A Minibinder for a Bacterial MIP18 Family-Like Domain

The site considered here, on a bacterial MIP18 family-like domain-containing protein, mixes nonpolar side chains with hydroxyls, arginines and exposed loop backbone. A binder must cover the greasy patches without leaving the polar groups between them unpaired. All structures and outcomes below are a model's predictions, untested by experiment.

Target: MQQQMVVTRRQTPARRVPSGVPVDIPEGEFVNIRQSLGGNYTVTWQGNMLRIDGTDADAIGCEPEKLDFTDDGSGRVQEAQVWAALETIYDPEIPINLVSLGLIYKVEVEGGQVSIDMTLTAPGCGMGPVLVSDVEYRVGKVPNVAKVVVNLVFDPPWSREMMSEEAQLEAGLFF

Starting binder: DREYYEAFLRRKEGEMSPGEMMYARIIMELYFEFLEEGNLESLFTAINSTRDKKDFYEEEERRALLSKLEASLEKYLQ

The two are predicted to dock like this:
Amino acid sequence: MQQQMVVTRRQTPARRVPSGVPVDIPEGEFVNIRQSLGGNYTVTWQGNMLRIDGTDADAIGCEPEKLDFTDDGSGRVQEAQVWAALETIYDPEIPINLVSLGLIYKVEVEGGQVSIDMTLTAPGCGMGPVLVSDVEYRVGKVPNVAKVVVNLVFDPPWSREMMSEEAQLEAGLFF
Amino acid sequence: DREYYEAFLRRKEGEMSPGEMMYARIIMELYFEFLEEGNLESLFTAINSTRDKKDFYEEEERRALLSKLEASLEKYLQ
Repeated sequence: MQQQMVVTRRQTPARRVPSGVPVDIPEGEFVNIRQSLGGNYTVTWQGNMLRIDGTDADAIGCEPEKLDFTDDGSGRVQEAQVWAALETIYDPEIPINLVSLGLIYKVEVEGGQVSIDMTLTAPGCGMGPVLVSDVEYRVGKVPNVAKVVVNLVFDPPWSREMMSEEAQLEAGLFF
Repeated sequence: DREYYEAFLRRKEGEMSPGEMMYARIIMELYFEFLEEGNLESLFTAINSTRDKKDFYEEEERRALLSKLEASLEKYLQ
């Protein structure tokens, strides 16, 4: 594996893999980039394996992903923006966004709290906490969101029929 | 023990998801950095990461991998 050592350009939010526990990397720290897949980065730093969201990629000298959410000044969370944020997140098992995969069963907005019921393509997969942390982070960037609650649910079980028709074509599934 | 680790991951390819395999391969490469370059931080990172990934491996397999990594550390410290 080719690795790339870089210096953090600012304090960098990161999360432990796979738990999602937040870790802030100070400015001026040496990190090794191990993987850049799906717009997110896996780095190692001081004995830790950490995930850096692509919207913070500038901190490690990479081109950041831009999420364009306009705050309308109402002070309210716009549910459409929550769904848009979810569409930027790709499943690590099937590289299609979470909404097109049918993994999002419910979105509820109550004041500044966003509650999301979501599932996984394979229950018991060790990647669940990674996905939960990605959702929490990106939905948290939606204007006026104060708290994100993600609930992993497995009833009903996910099936390929829950994918959008377009996503099923992209995945190469028979109709 | 590169051959052992490679054989282990080959066996797991059909059992682990692509995302799980990606992280498992990164852990393997950290161990190889220690074996090839003496990079002790890489070995510590491999040990810590193997401990943290309870759901990626069957528990008996995880403990076996940890045992090999920790034995490498003990041998280095002698």

Each candidate is made from the running best and compared with it. Mutations are always in the binder.

1. Phe56Leu replaces a loop ring that rests on the target's Pro18 and Gly126. By the model, the candidate is more likely to bind, and it becomes the running best. Leu56 has no steady contact. The binder's Tyr23 gains target Pro18 but loses Thr42 and Arg51, and binder Glu20 loses its hydrogen bond to target Gly126. These contacts do not explain the gain.

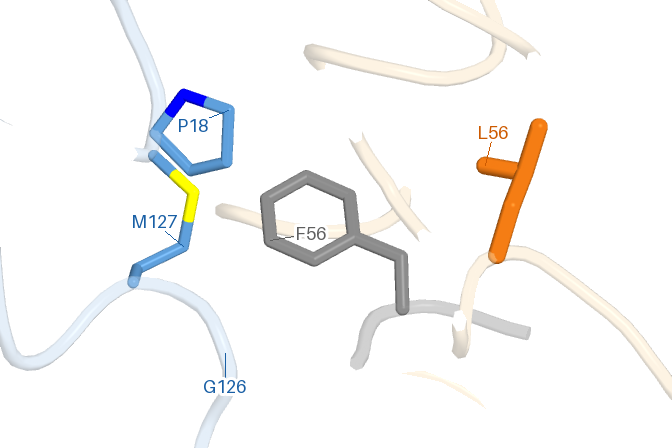
Phe56Leu near target Pro18, Gly126 and Met127, with the old side chain gray, the new one orange and target residues blue. Only one of the repeated predictions is pictured each time, with dashes for its possible hydrogen bonds; the description keeps to bonds found in a majority of the models.

2. Glu20Tyr changes a second-helix residue that now has no steady contact. Binding becomes less likely in the model. The tyrosine only grazes target Glu93, so its bulk apparently buys little.

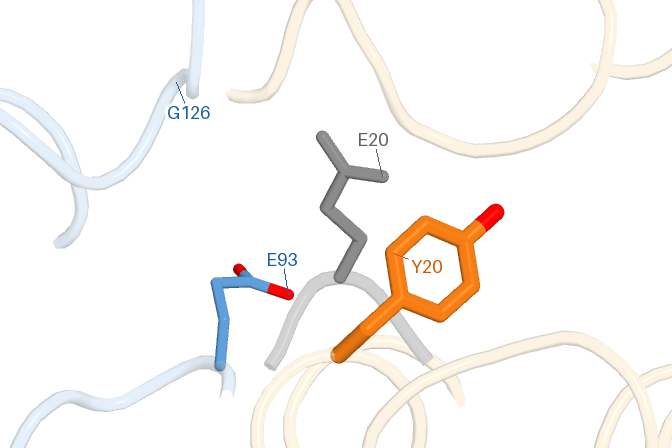
Glu20Tyr with target Glu93 and Gly126.

3. Glu20Asn comes with Lys53Glu, which alters a loop lysine that brushes target Pro18, Gly126 and Met127. The pair is predicted less likely to bind. Asn20 skims target Cys125 and Met127, Glu53 lies against Pro18, and binder Ser17 loses its packing with target Glu93. Neither mutation can be blamed individually.

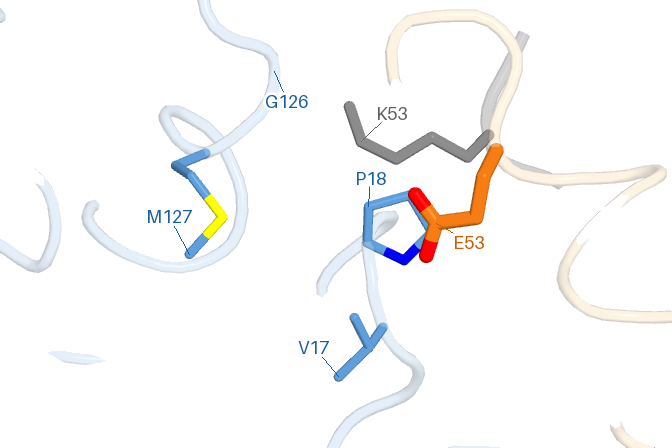
Lys53Glu with target Val17, Pro18, Gly126 and Met127.

4. Thr45Ser removes a methyl group from a third-helix residue touching target Thr44 and Gly47. The model rates this candidate less likely to bind. Serine keeps only Gly47, suggesting that the methyl supplies useful packing against Thr44.

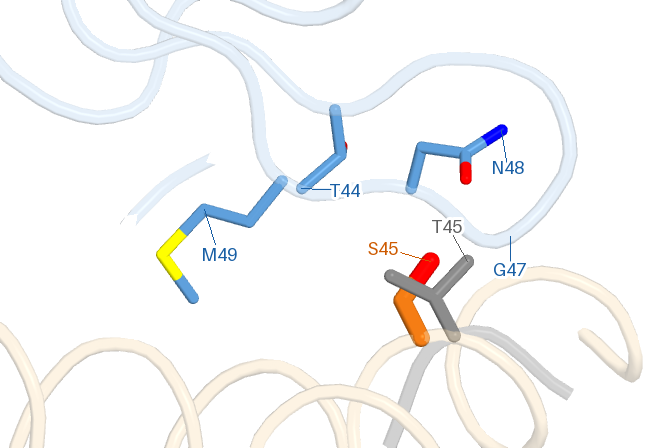
Thr45Ser with target Thr44, Gly47, Asn48 and Met49.

5. Tyr23Arg exchanges a second-helix ring lying against target Val17, Pro18 and Met49. The predicted chance of binding falls sharply, and the binder cannot be placed with confidence. A flexible, charged chain probably suits this nonpolar patch poorly.

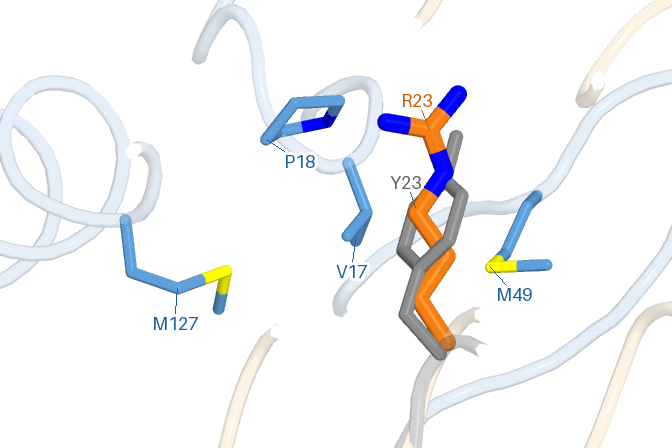
Tyr23Arg with target Val17, Pro18, Met49 and Met127.

6. Leu30Ile moves the branch point of a second-helix side chain that contacts target Thr44. The candidate is far less likely to bind, by the model, and no reliable arrangement emerges. Branching next to the backbone may spoil the fit or strain the helix.

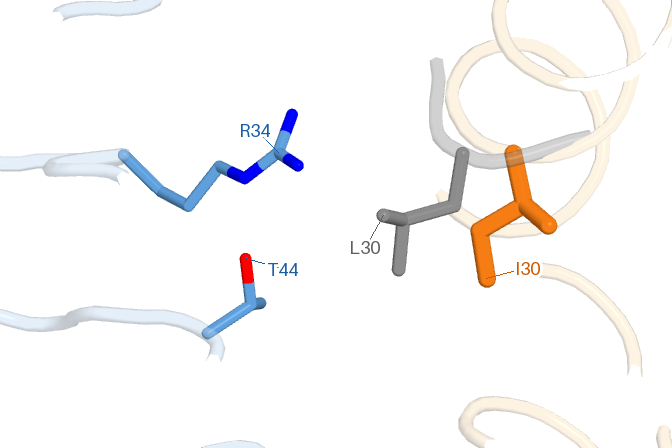
Leu30Ile, laid onto the earlier design's pose, with target Arg34 and Thr44.

7. Lys53Met takes the charge from the loop residue that brushes target Pro18, Gly126 and Met127. The model finds binding much more likely, making this the running best. Met53 settles against target Val17 and Pro18. Binder Glu20 now meets target Cys125 and hydrogen-bonds to the Gly126 backbone, while binder Tyr23 gives up Pro18 and hydrogen-bonds to target Thr42. An uncharged chain plausibly covers the valine and proline better and steadies nearby contacts.

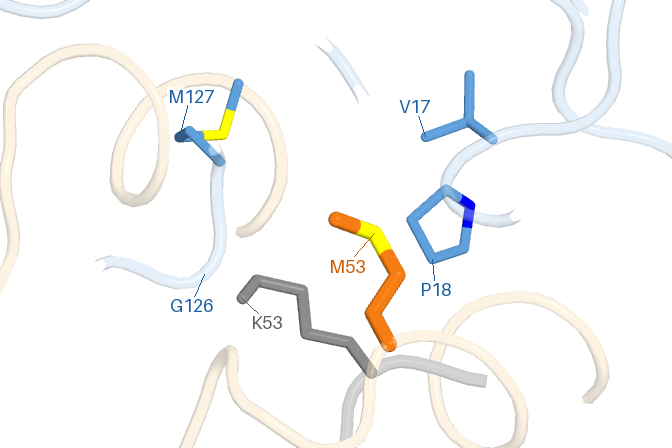
Lys53Met with target Val17, Pro18, Gly126 and Met127.

8. Glu29Pro alters a second-helix position with no steady target contact. Binding is predicted to be far less likely, and the model gives no dependable complex. Proline lacks the amide hydrogen that a helix needs, so the damage probably lies in the binder's own fold.

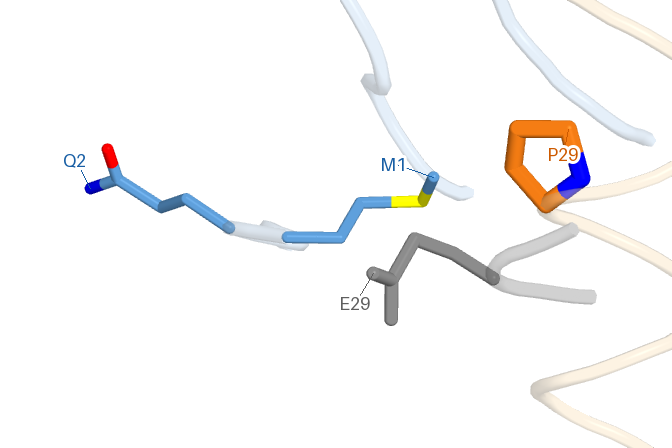
Glu29Pro with target Met1 and Gln2.

9. Glu20Ala shortens a side chain that touches target Cys125 and Met127 and hydrogen-bonds to the Gly126 backbone. By the model, the candidate is less likely to bind. Alanine retains only Met127, and binder Tyr23 loses its hydrogen bond to target Thr42. Glutamate's reach and carboxylate seem to suit this loop, as the tyrosine result also allows.

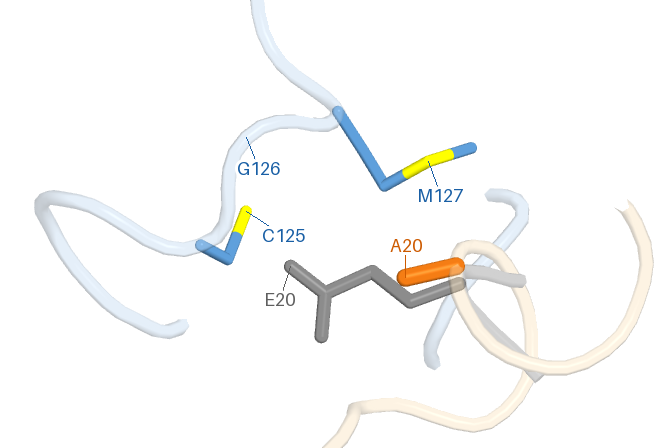
Glu20Ala with target Cys125, Gly126 and Met127.

10. Glu41Arg reverses the charge of a third-helix residue that lies against target Gln46 and hydrogen-bonds to its backbone. The modelled likelihood of binding drops steeply. Arginine still touches Gln46, but the hydrogen bond is gone, presumably because its side chain cannot accept one. Binder Tyr23 also leaves target Thr42, and new contacts from binder Leu56 and Tyr57 do not compensate.

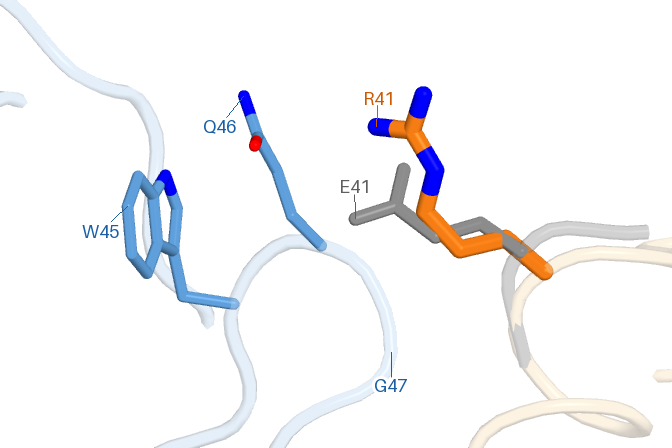
Glu41Arg with target Trp45, Gln46 and Gly47.

11. Tyr23Met replaces the ring that now contacts target Val17, Thr42, Met49 and Met127 and hydrogen-bonds to Thr42. This candidate is much less likely to bind, by the model. Methionine keeps the nonpolar partners and adds Pro18 but loses Thr42, while binder Glu20 slips from target Cys125. Nonpolar character alone appears insufficient, since methionine, like arginine, lacks tyrosine's rigid ring and hydroxyl.

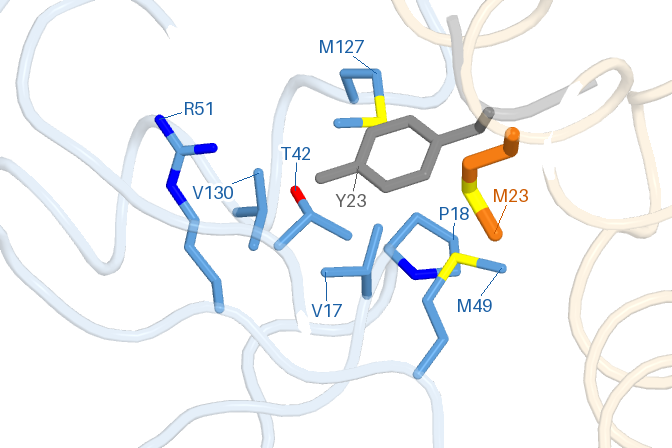
Tyr23Met with target Val17, Pro18, Thr42, Met49, Arg51 and Met127.

12. Asp55Glu lengthens a loop residue that only grazes target Gly126. The model judges binding far less likely. Glu55 has no steady contact. Binder Asp52 gains a salt bridge to target Arg16, and binder Leu56 reaches Pro18 and Gly126, but binder Glu20 loses Cys125 and Tyr23 loses Thr42. The shorter aspartate may hold the loop in a shape that supports those contacts.

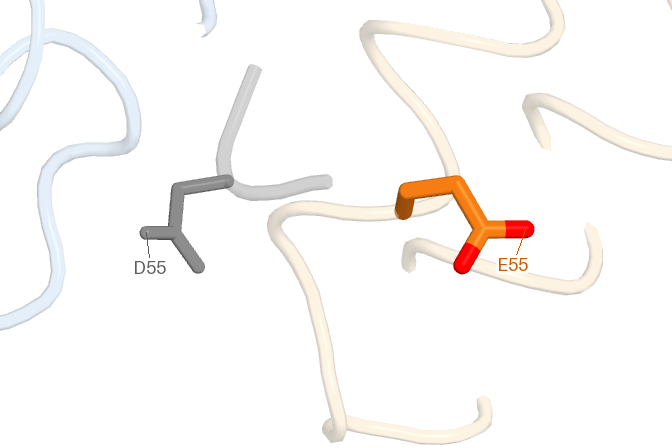
Asp55Glu, with the old binder laid onto the new pose and no target residue near enough to draw.

13. Asn48Lys changes a third-helix amide that hydrogen-bonds to the backbone of target Gly47. The candidate comes out less likely to bind in the model. Lysine loses that bond and sits near target Arg16, where like charges probably repel, although binder Glu41 gains a hydrogen bond to Gly47.

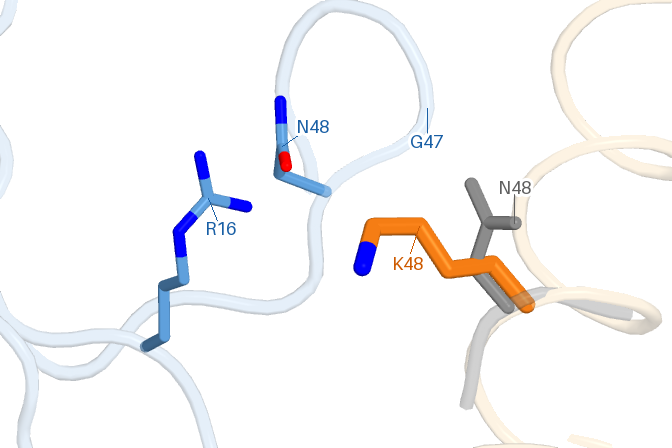
Asn48Lys with the target's Arg16, Gly47 and Asn48.

14. Tyr23Phe removes the hydroxyl bonded to target Thr42, and the accompanying Glu33Met removes a second-helix carboxylate that forms a salt bridge with target Arg34. Together they make binding far less likely by the model, which cannot position the binder confidently. Either loss could be responsible, so the hydroxyl's own value remains unsettled.

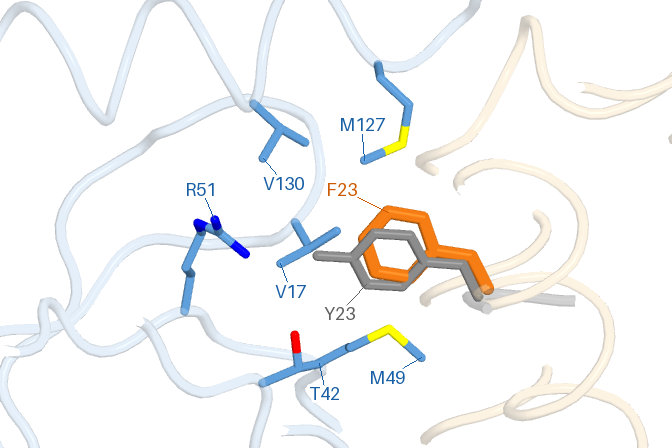
Tyr23Phe with target Val17, Thr42, Met49, Arg51 and Met127.

15. Phe44Arg replaces a third-helix ring that brushes target Gly47, while Leu56Phe restores the ring at a loop position lacking steady contact. The candidate is predicted more likely to bind and becomes the running best. Arg44 has no steady partner, whereas Phe56 covers target Pro18, Gly126 and Met127. Binder Tyr23 regains its hydrogen bond to target Arg51 and binder Glu20 adds packing against Gly126, though binder Ser17 loses its packing with Glu93. Credit cannot be divided, particularly as leucine was preferred at position 56 before Met53 and Arg44 were present.

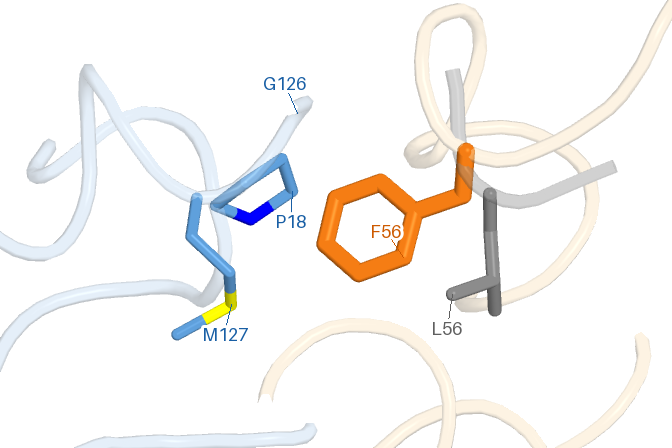
Leu56Phe with target Pro18, Gly126 and Met127.

16. Glu33Val alters the residue paired with target Arg34. By the model, binding is much less likely. Valine makes no steady contact, and binder Tyr23 loses its hydrogen bond to target Thr42, although binder Glu20 gains Met127. The lost salt bridge is a likely cause, and valine's poor fit in helices may add to it.

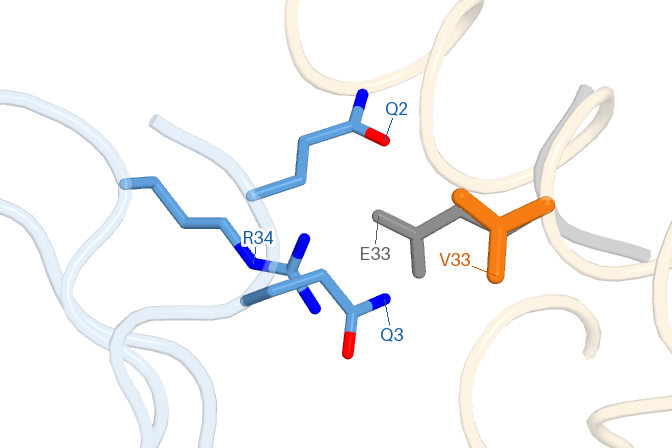
Glu33Val with target Gln2, Gln3 and Arg34.

The best design overall is candidate 15, which differs from the start by Phe44Arg and Lys53Met. It is predicted to be far more likely to bind, with a confidently modelled interface.

Final binder: DREYYEAFLRRKEGEMSPGEMMYARIIMELYFEFLEEGNLESLRTAINSTRDMKDFYEEEERRALLSKLEASLEKYLQ

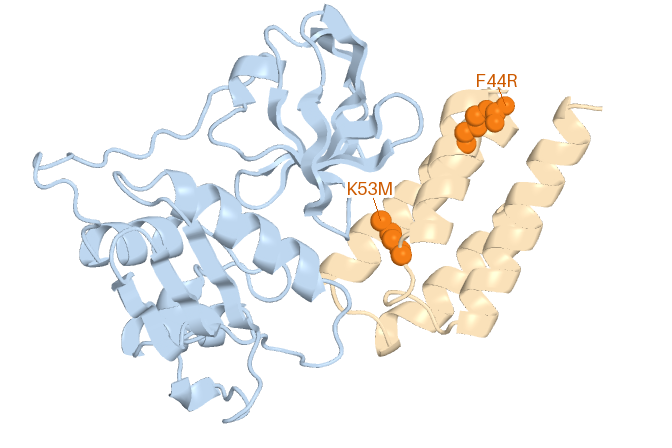
The final complex, with the target pale blue, the binder pale orange and side chains that differ from the start as orange spheres.

The predictions favor a binder with tyrosine at position 23, its ring against target Val17, Met49 and Met127 and its hydroxyl meeting Thr42 and Arg51. Around it they favor methionine at binder position 53 for target Val17 and Pro18, and leucine at 30 and threonine at 45 for target Thr44. Binder Met22 and Ile26 also pack into the interface but were never varied, and the preference between phenylalanine and leucine at 56 is unresolved.

For polar contacts, the predictions favor binder Glu33 opposite target Arg34, with binder Glu20, Glu41 and Asn48 bonding to the backbone of target Gly126, Gln46 and Gly47, respectively. They disfavor positive charge at binder positions 23, 41 and 48, proline within the second helix, and even the conservative exchanges Leu30Ile, Thr45Ser and Asp55Glu.